Client: My target is a fimbrial protein from Shewanella: MMKLTKLSLICLTVASTGLIPLTSYAAPNDITFIGEVNANTCAVDINGDAVSPVVLLPTVSEVDLSAVGSEAGVTEFSININGCDGTSFTAGILFNSGLTDGAGNLSNTGTAGNVSVALTKDAGANFDFTSGSHEDTSAFVITAPDDSGSEVYQAKYRSEAGGATAGTVIATVNYAITYY

The starting minibinder is: QKKIYKIKELDIKLPIDYDESDIEGIYVSEDGNLIAIKIDGQLYIYNLETKKLIVTAEPGNLIGFISN

Co-folded model of the target and the binder:
Amino acid sequence: MMKLTKLSLICLTVASTGLIPLTSYAAPNDITFIGEVNANTCAVDINGDAVSPVVLLPTVSEVDLSAVGSEAGVTEFSININGCDGTSFTAGILFNSGLTDGAGNLSNTGTAGNVSVALTKDAGANFDFTSGSHEDTSAFVITAPDDSGSEVYQAKYRSEAGGATAGTVIATVNYAITYY
Amino acid sequence: QKKIYKIKELDIKLPIDYDESDIEGIYVSEDGNLIAIKIDGQLYIYNLETKKLIVTAEPGNLIGFISN
Repeated sequence: MMKLTKLSLICLTVASTGLIPLTSYAAPNDITFIGEVNANTCAVDINGDAVSPVVLLPTVSEVDLSAVGSEAGVTEFSININGCDGTSFTAGILFNSGLTDGAGNLSNTGTAGNVSVALTKDAGANFDFTSGSHEDTSAFVITAPDDSGSEVYQAKYRSEAGGATAGTVIATVNYAITYY
Repeated sequence: QKKIYKIKELDIKLPIDYDESDIEGIYVSEDGNLIAIKIDGQLYIYNLETKKLIVTAEPGNLIGFISN
């Protein structure tokens, strides 16, 4: 039982062989989808899980997240590429989220209050999802004949307002490899 | 060190009928407090010590818990 994004099913020019999209012909509101089939189709996984991967954070207490801007539960996860075609290339990781808090963190859809999930690389500055995405533009630098790479990120709880309350924390981020 | 988990040995009751061959993955948090069992595209997240179901969720998530 898979839910696709209904809006992404709007391959208007393809699905309407009867010419019924938002407009039937050469109108100014035609939607053009430009995509690229990437010749460097590495296999990708997170912590070795390629199909809907899961990152479990440790359990922390409300007290650990009582202060404004407090953070806790730092958890590493790796994103790996494998089975590349043996050429040299650079690839980035594009992280996307449609559910962000007002401070650029990933929104919690669980029951805990006043807590979001933040992502970082190398214990650096938190990724800012305010625009809906964050990109690590040079996550992988692959030199032939190597055909794999690995990069490590961190997830953590963050309470912008402080006063986090007990409960579950569930956050989602999408990721894609961008080839250069 | 890798730990091997079997559902029967964990004494966890899932809210669904399943065969062990239906288990697609088992995930344990680094602190050992949470276990997630992936079956048929769903996650069942338990507290490992109490064996209580905390939440069900779709895979492809970051999942955690805040205690009192």

Where does it sit?

Consultant: Binder residues 61 to 66 form a strand between the target's V55 to L57 and G167 to A171, hydrogen-bonding to both backbones. Other binder side chains cover target D49, V54 and L56. All structures and outcomes here are computed predictions, untested by experiment.

Client: The first mutant combines L62->F, I63->L and I66->Q. Binder L62 touches target V55 and L57, I63 touches L56, and I66 nestles among A112, Y157 and V169. Is binding worse or better?

Consultant: Worse, by prediction, with no reliable placement on the target. A bulky ring at 62 or a polar group at 66 could disrupt hydrophobic packing, but the edits aren't separated.

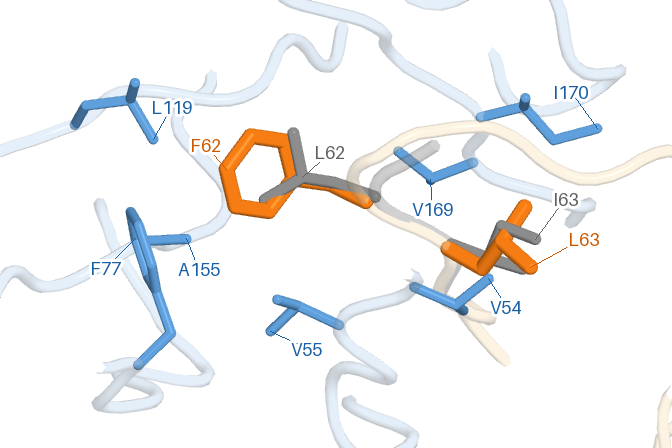
Binder edits L62->F and I63->L near target V55, F77 and V169, with old side chains gray, new ones orange and target residues blue. Dashes in these pictures mark polar contacts in a single prediction; the discussion ignores those that don't recur across predictions.

Client: Binder N61 touches target I170 and hydrogen-bonds to T172. Does N61->E weaken binding?

Consultant: Yes, it's predicted to be weaker, and the docking becomes uncertain. A negative charge may be poorly suited to lying against hydrophobic I170.

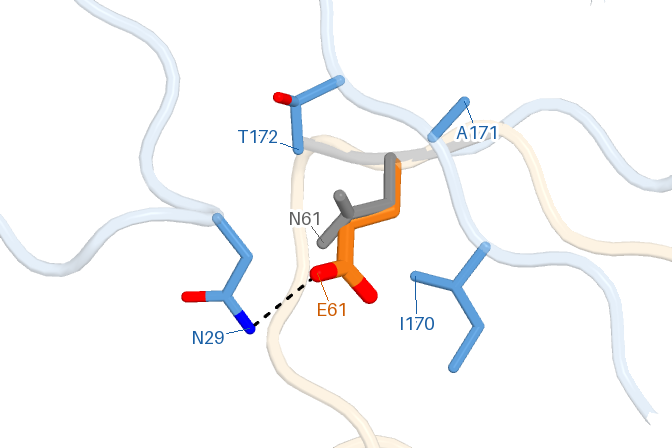
Binder N61->E beside target I170, A171 and T172.

Client: Binder G64 makes a backbone hydrogen bond with target V169. Would G64->S be worth keeping?

Consultant: No, predicted binding declines, and no dependable complex emerges. Glycine has no side chain, so even serine may crowd the strand's seat.

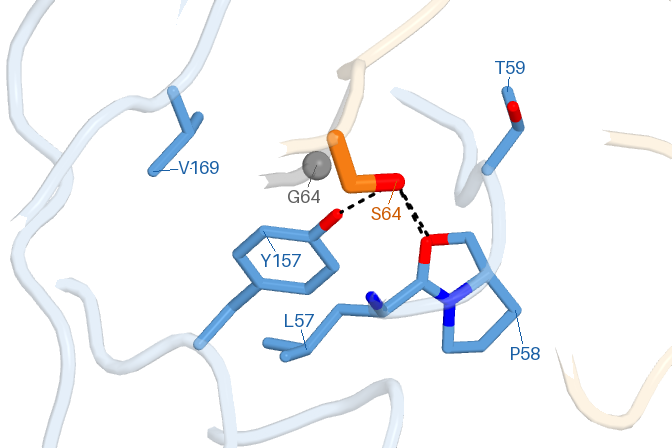
Binder G64->S among target L57, Y157 and V169.

Client: Next come Y27->R, V55->A and I63->V together. Binder Y27 hydrogen-bonds to target D49 and covers V54 and L56, binder V55 touches target T168, and I63 touches L56. An upgrade?

Consultant: More of a predicted sidegrade. R27 still touches target D49 and bonds to N47's backbone, A55 meets I170, and V63 keeps its backbone bonds. Binder I45 picks up target L56, while binder K38 loses its salt bridge to D49. Gains and losses may cancel, and the starting sequence remains the working design.

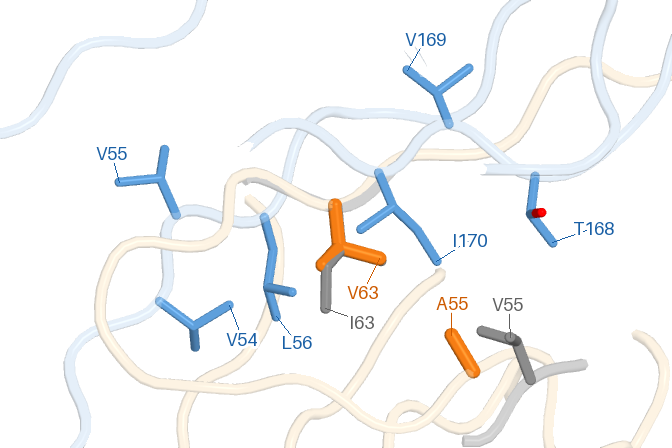
Binder I63->V and V55->A near target L56, T168 and I170.

Client: Binder E30, in a loop, only grazes target E76. Should I expect E30->P to leave binding intact or change it?

Consultant: Change it, for the better, in the prediction. P30 rests against target L57, P58 and T75, and binder N33 gains a hydrogen bond to T59. Proline probably steadies the loop and suits this largely nonpolar patch. It joins the working design.

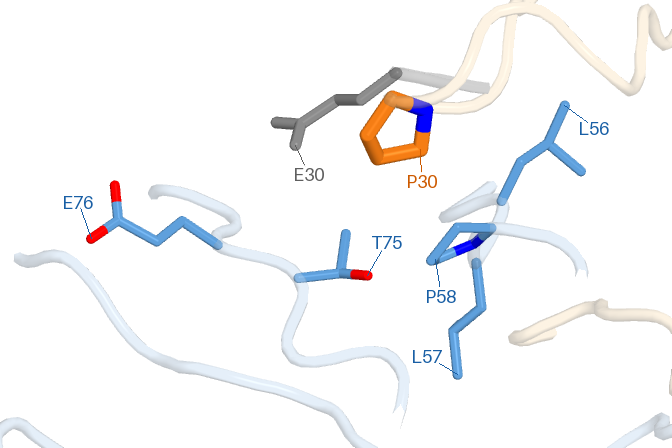
Binder E30->P beside target L57, P58, T75 and E76.

Client: Binder A57 hardly reaches target I170. Is binding worse or better with A57->I?

Consultant: Better, as modelled. I57 sits against I170, although binder V55 loses contact with target T168. The larger hydrophobic side chain seems to fill a gap, and it's carried forward.

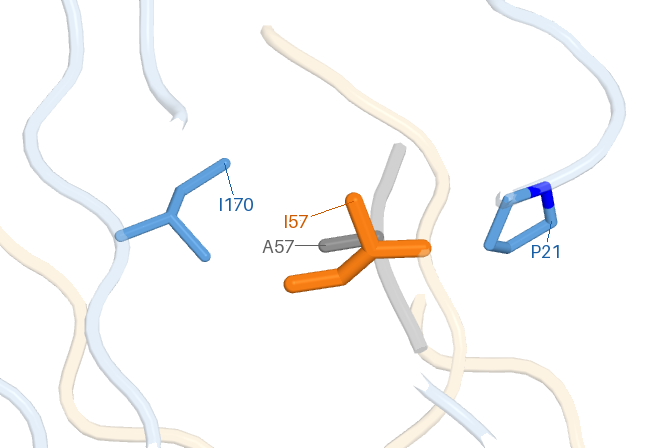
Binder A57->I near target I170 and P21.

Client: Now V28->I, G60->S and G64->A. Binder V28 brushes target L56, G60 makes backbone bonds with S52 and P53, and G64 with V169. Do these weaken binding?

Consultant: Yes, predicted binding is far weaker, with no trustworthy arrangement. Crowding at 64 would fit the serine result, though either other edit could contribute.

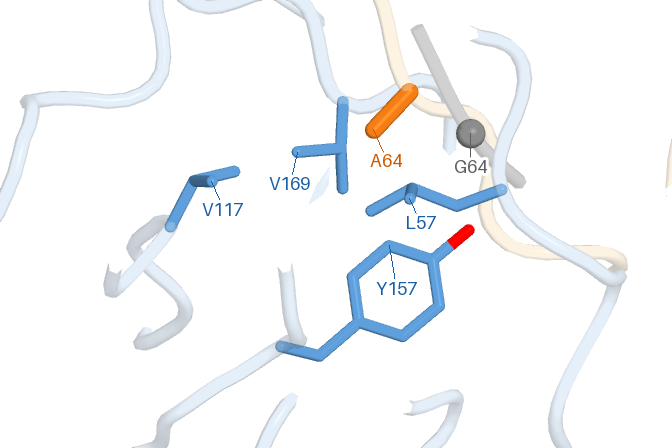
Binder G64->A among target L57, V117, Y157 and V169.

Client: Take G64->R, I66->T and S67->D. Binder G64 pairs with target V169, I66 lies among A112, Y157 and V169, and S67 bonds to the backbone of V60 and E62. Worth keeping?

Consultant: No, expected binding drops sharply, and the binder's position is unresolved. Arginine brings bulk and charge to hydrophobic surroundings, threonine offers less nonpolar surface, and aspartate could repel target E62. Any of these might be responsible.

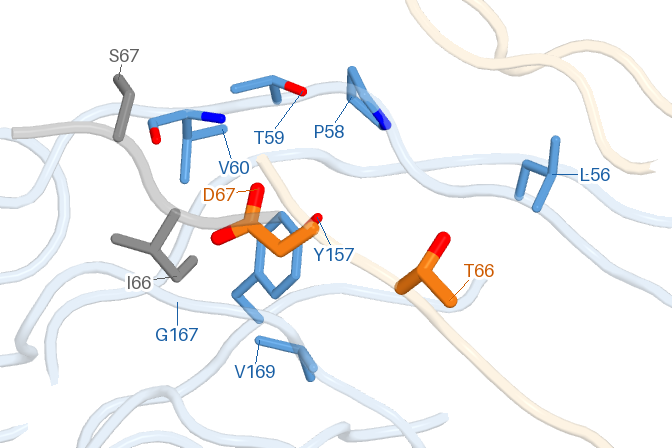
Binder I66->T and S67->D, laid onto the working design's pose, near target V60, Y157 and V169.

Client: Binder Y27 spans target D49, V54 and L56. Is Y27->A an upgrade?

Consultant: No, a large predicted downgrade, without a credible binding mode. Alanine gives up both the ring and the hydrogen bond. Since arginine was tolerated in a combined mutant, the position may need a long side chain that reaches D49.

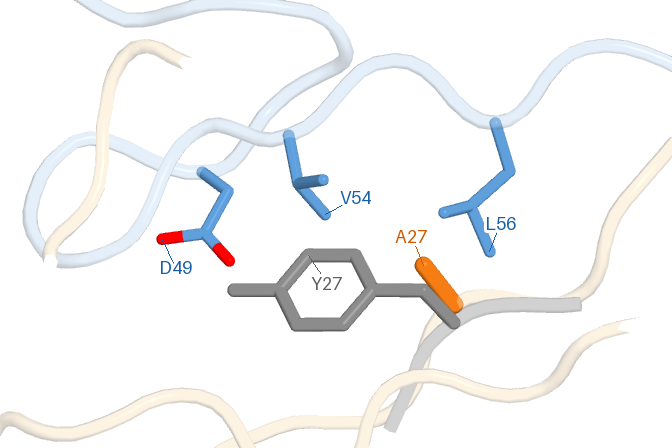
Binder Y27->A beside target D49, V54 and L56.

Client: Back at binder G64, with its backbone bond to target V169, does G64->M leave binding intact or change it?

Consultant: It changes predicted binding, much for the worse. M64 keeps that bond and reaches target L57, V117, Y157 and A171, but the binder shifts, and its residues 60 and 61 lose backbone bonds to target S52 and P53. Making room for the side chain apparently costs more than the new packing returns.

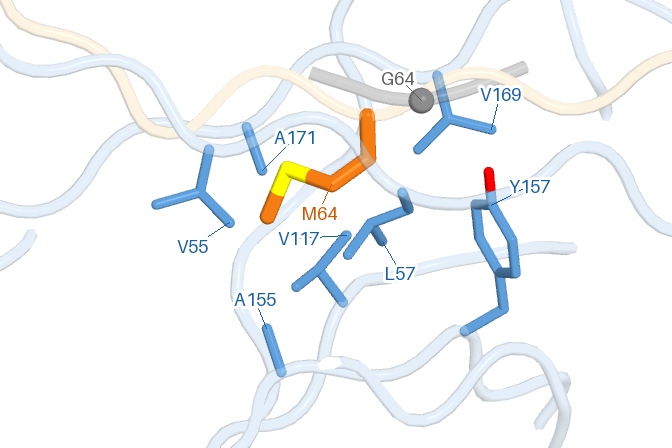
Binder G64->M among target L57, V117, Y157 and A171, with the old binder laid onto the new pose.

Client: Binder F65 lies against target T59, G167 and T168. Is binding worse or better with F65->S?

Consultant: Far worse, computationally. S65 keeps the backbone bonds to target V60 and Y157 and hydrogen-bonds to T59, but the ring's packing disappears, as does binder K38's salt bridge. A small polar group seems a poor substitute for that broad surface.

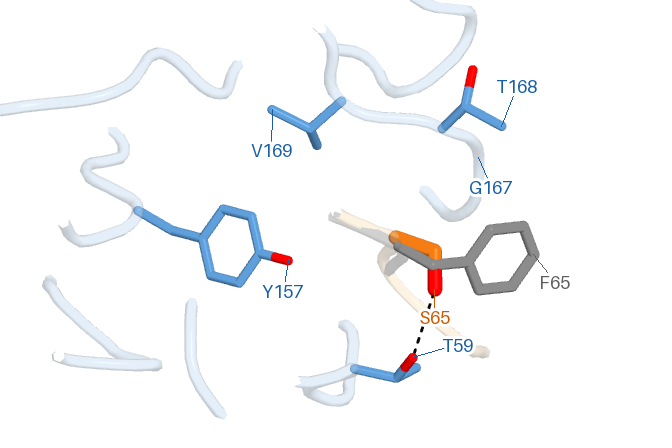
Binder F65->S near target T59, G167 and T168.

Client: Binder I57 leans on target I170. Does I57->L weaken binding?

Consultant: Yes, in the model. Leucine still touches I170, but binder N33 loses its hydrogen bond to target T59, and binder P59 leaves S52. The local contact doesn't explain this; perhaps isoleucine's branching near the backbone better suits a strand.

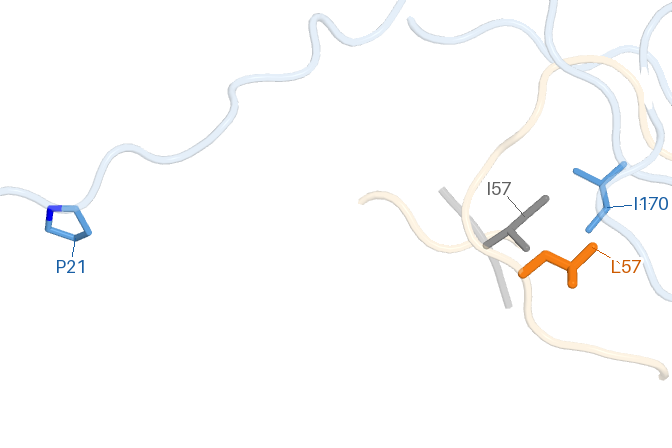
Binder I57->L near target I170 and P21.

Client: Binder P59 rests on target S52. Would P59->A be worth keeping?

Consultant: No, predicted binding declines. A59 leaves S52 and only skims target V54, and binder N33's hydrogen bond goes too. Proline may shape the loop leading into the paired strand.

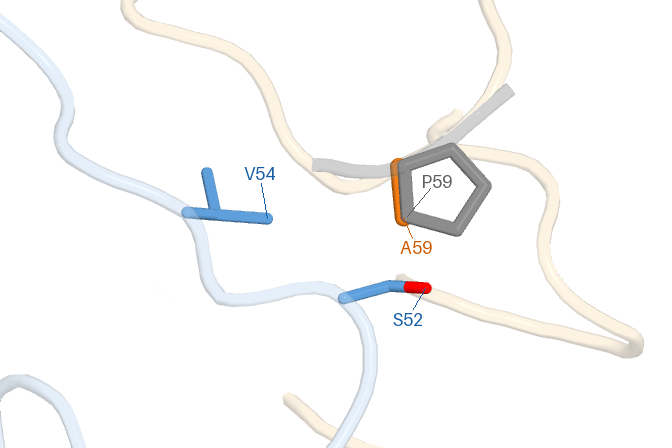
Binder P59->A beside target S52 and V54.

Client: Is G64->W an upgrade on the glycine paired with target V169?

Consultant: No, a steep predicted downgrade, with no convincing docked structure. Tryptophan is presumably too large for a position where serine and methionine also fare poorly.

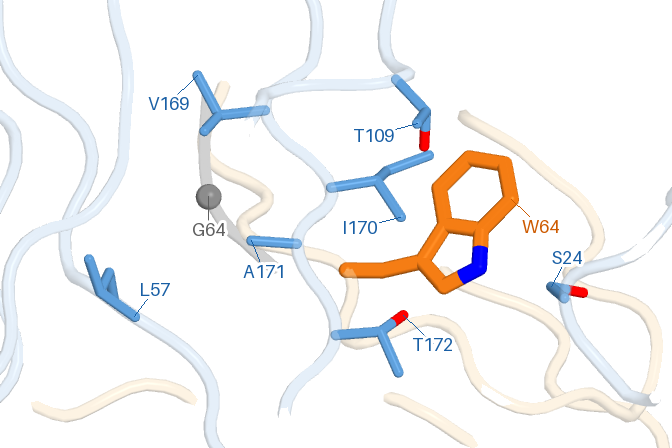
Binder G64->W, laid onto the working design's pose, near target L57, V169 and A171.

Client: Consider L43->E, I54->K and F65->M. Binder L43 touches target V54, I54 just brushes T168, and F65 covers T59, G167 and T168. Does binding stay intact or change?

Consultant: The prediction changes, greatly for the worse, and the complex is poorly defined. Charges replace hydrophobic residues and the ring at 65 is gone. Each is a plausible cause, but none is isolated.

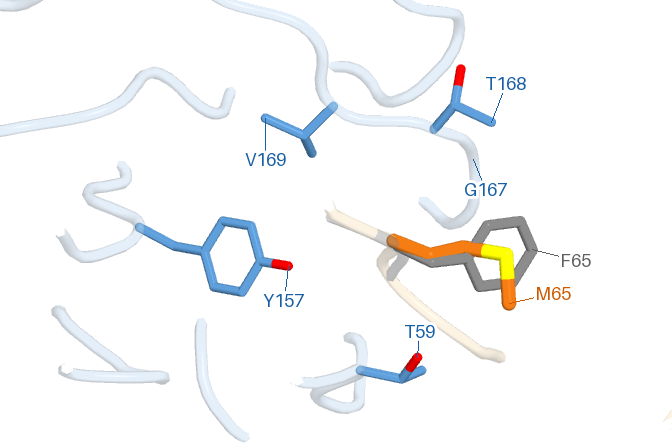
Binder F65->M near target T59, G167 and T168.

Client: What about N61->Q, L62->I and I63->V? Binder N61 contacts target I170 and T172, L62 contacts V55 and L57, and I63 contacts L56. Worse or better?

Consultant: Predicted binding is better. Those contacts and the backbone pairing persist, and I62 also reaches target V117. Glutamine keeps a neutral amide, unlike glutamate, while isoleucine and valine favor strands. The credit belongs to the set, and all three enter the working design.

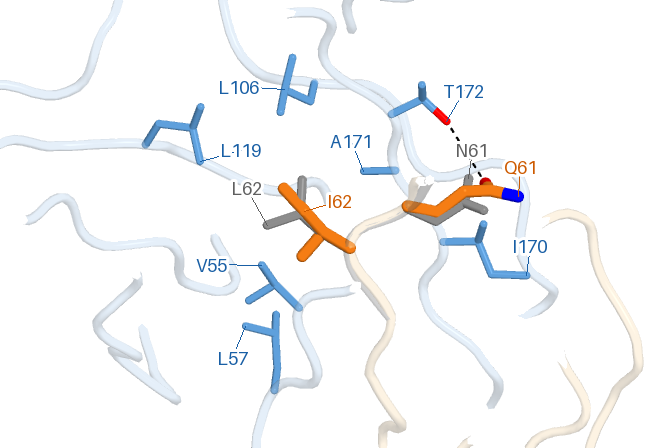
Binder L62->I and N61->Q near target V55, L57, I170 and T172.

Client: Binder I4 has no consistent contact with the target. Does I4->D weaken binding?

Consultant: No, it's predicted to strengthen it. D4 makes no lasting contact either, but binder Q1 now touches target V55 and bonds to L56's backbone, while binder K2 meets D49. The effect looks indirect, perhaps through a repositioned N-terminus. This edit stays.

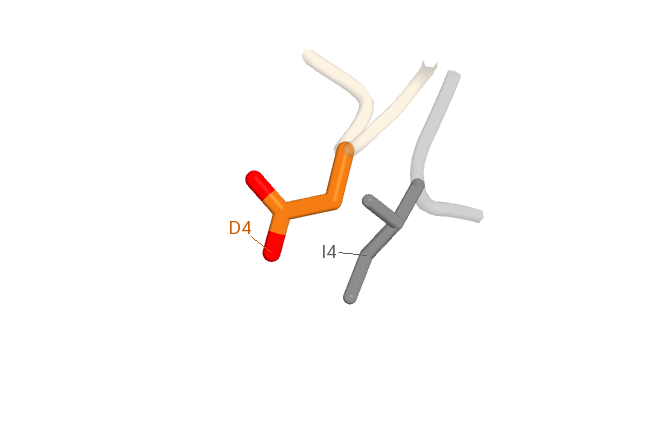
Binder I4->D, with no target residue close enough to be drawn.

Client: Which design is best overall?

Consultant: The one carrying I4->D, E30->P, A57->I, N61->Q, L62->I and I63->V. Its predicted binding is far better than the starting design's, and its interface is modelled with confidence: QKKDYKIKELDIKLPIDYDESDIEGIYVSPDGNLIAIKIDGQLYIYNLETKKLIVTIEPGQIVGFISN

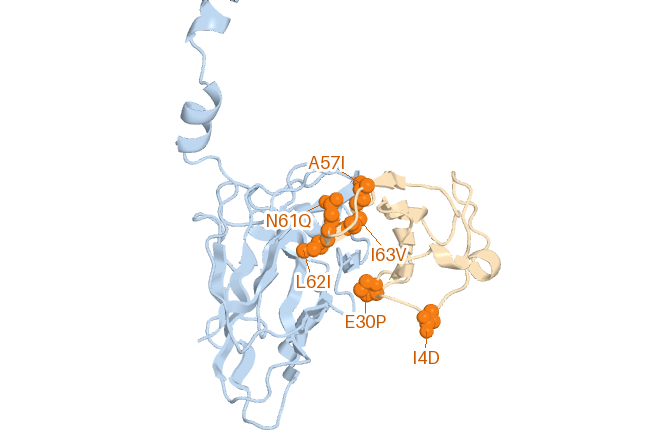
The final complex, with the target pale blue, the binder pale orange and side chains that differ from the start as orange spheres.

Client: So what does this target want from a binder?

Consultant: The predictions favor a strand paired along both edges, with target V55 to L57 on one side and G167 to A171 on the other. Along that binder strand, they favor a neutral amide at 61, branched hydrophobic residues at 62 and 63, glycine at 64 and phenylalanine at 65. Isoleucine at 66 fits among target A112, Y157 and V169, though it was only changed alongside other positions.

Around the strand, they favor binder tyrosine at 27 over target D49, V54 and L56, prolines at 30 and 59, and isoleucine at 57 against target I170. Aspartate at 4 appears to help indirectly, with binder K2 joining K38 in salt bridges to target D49.

They argue against adding a side chain at binder position 64, putting a negative charge at 61, or trimming the aromatic residues at 27 and 65 to small ones. Extra contacts are expected to be a poor trade when they disturb the backbone pairing.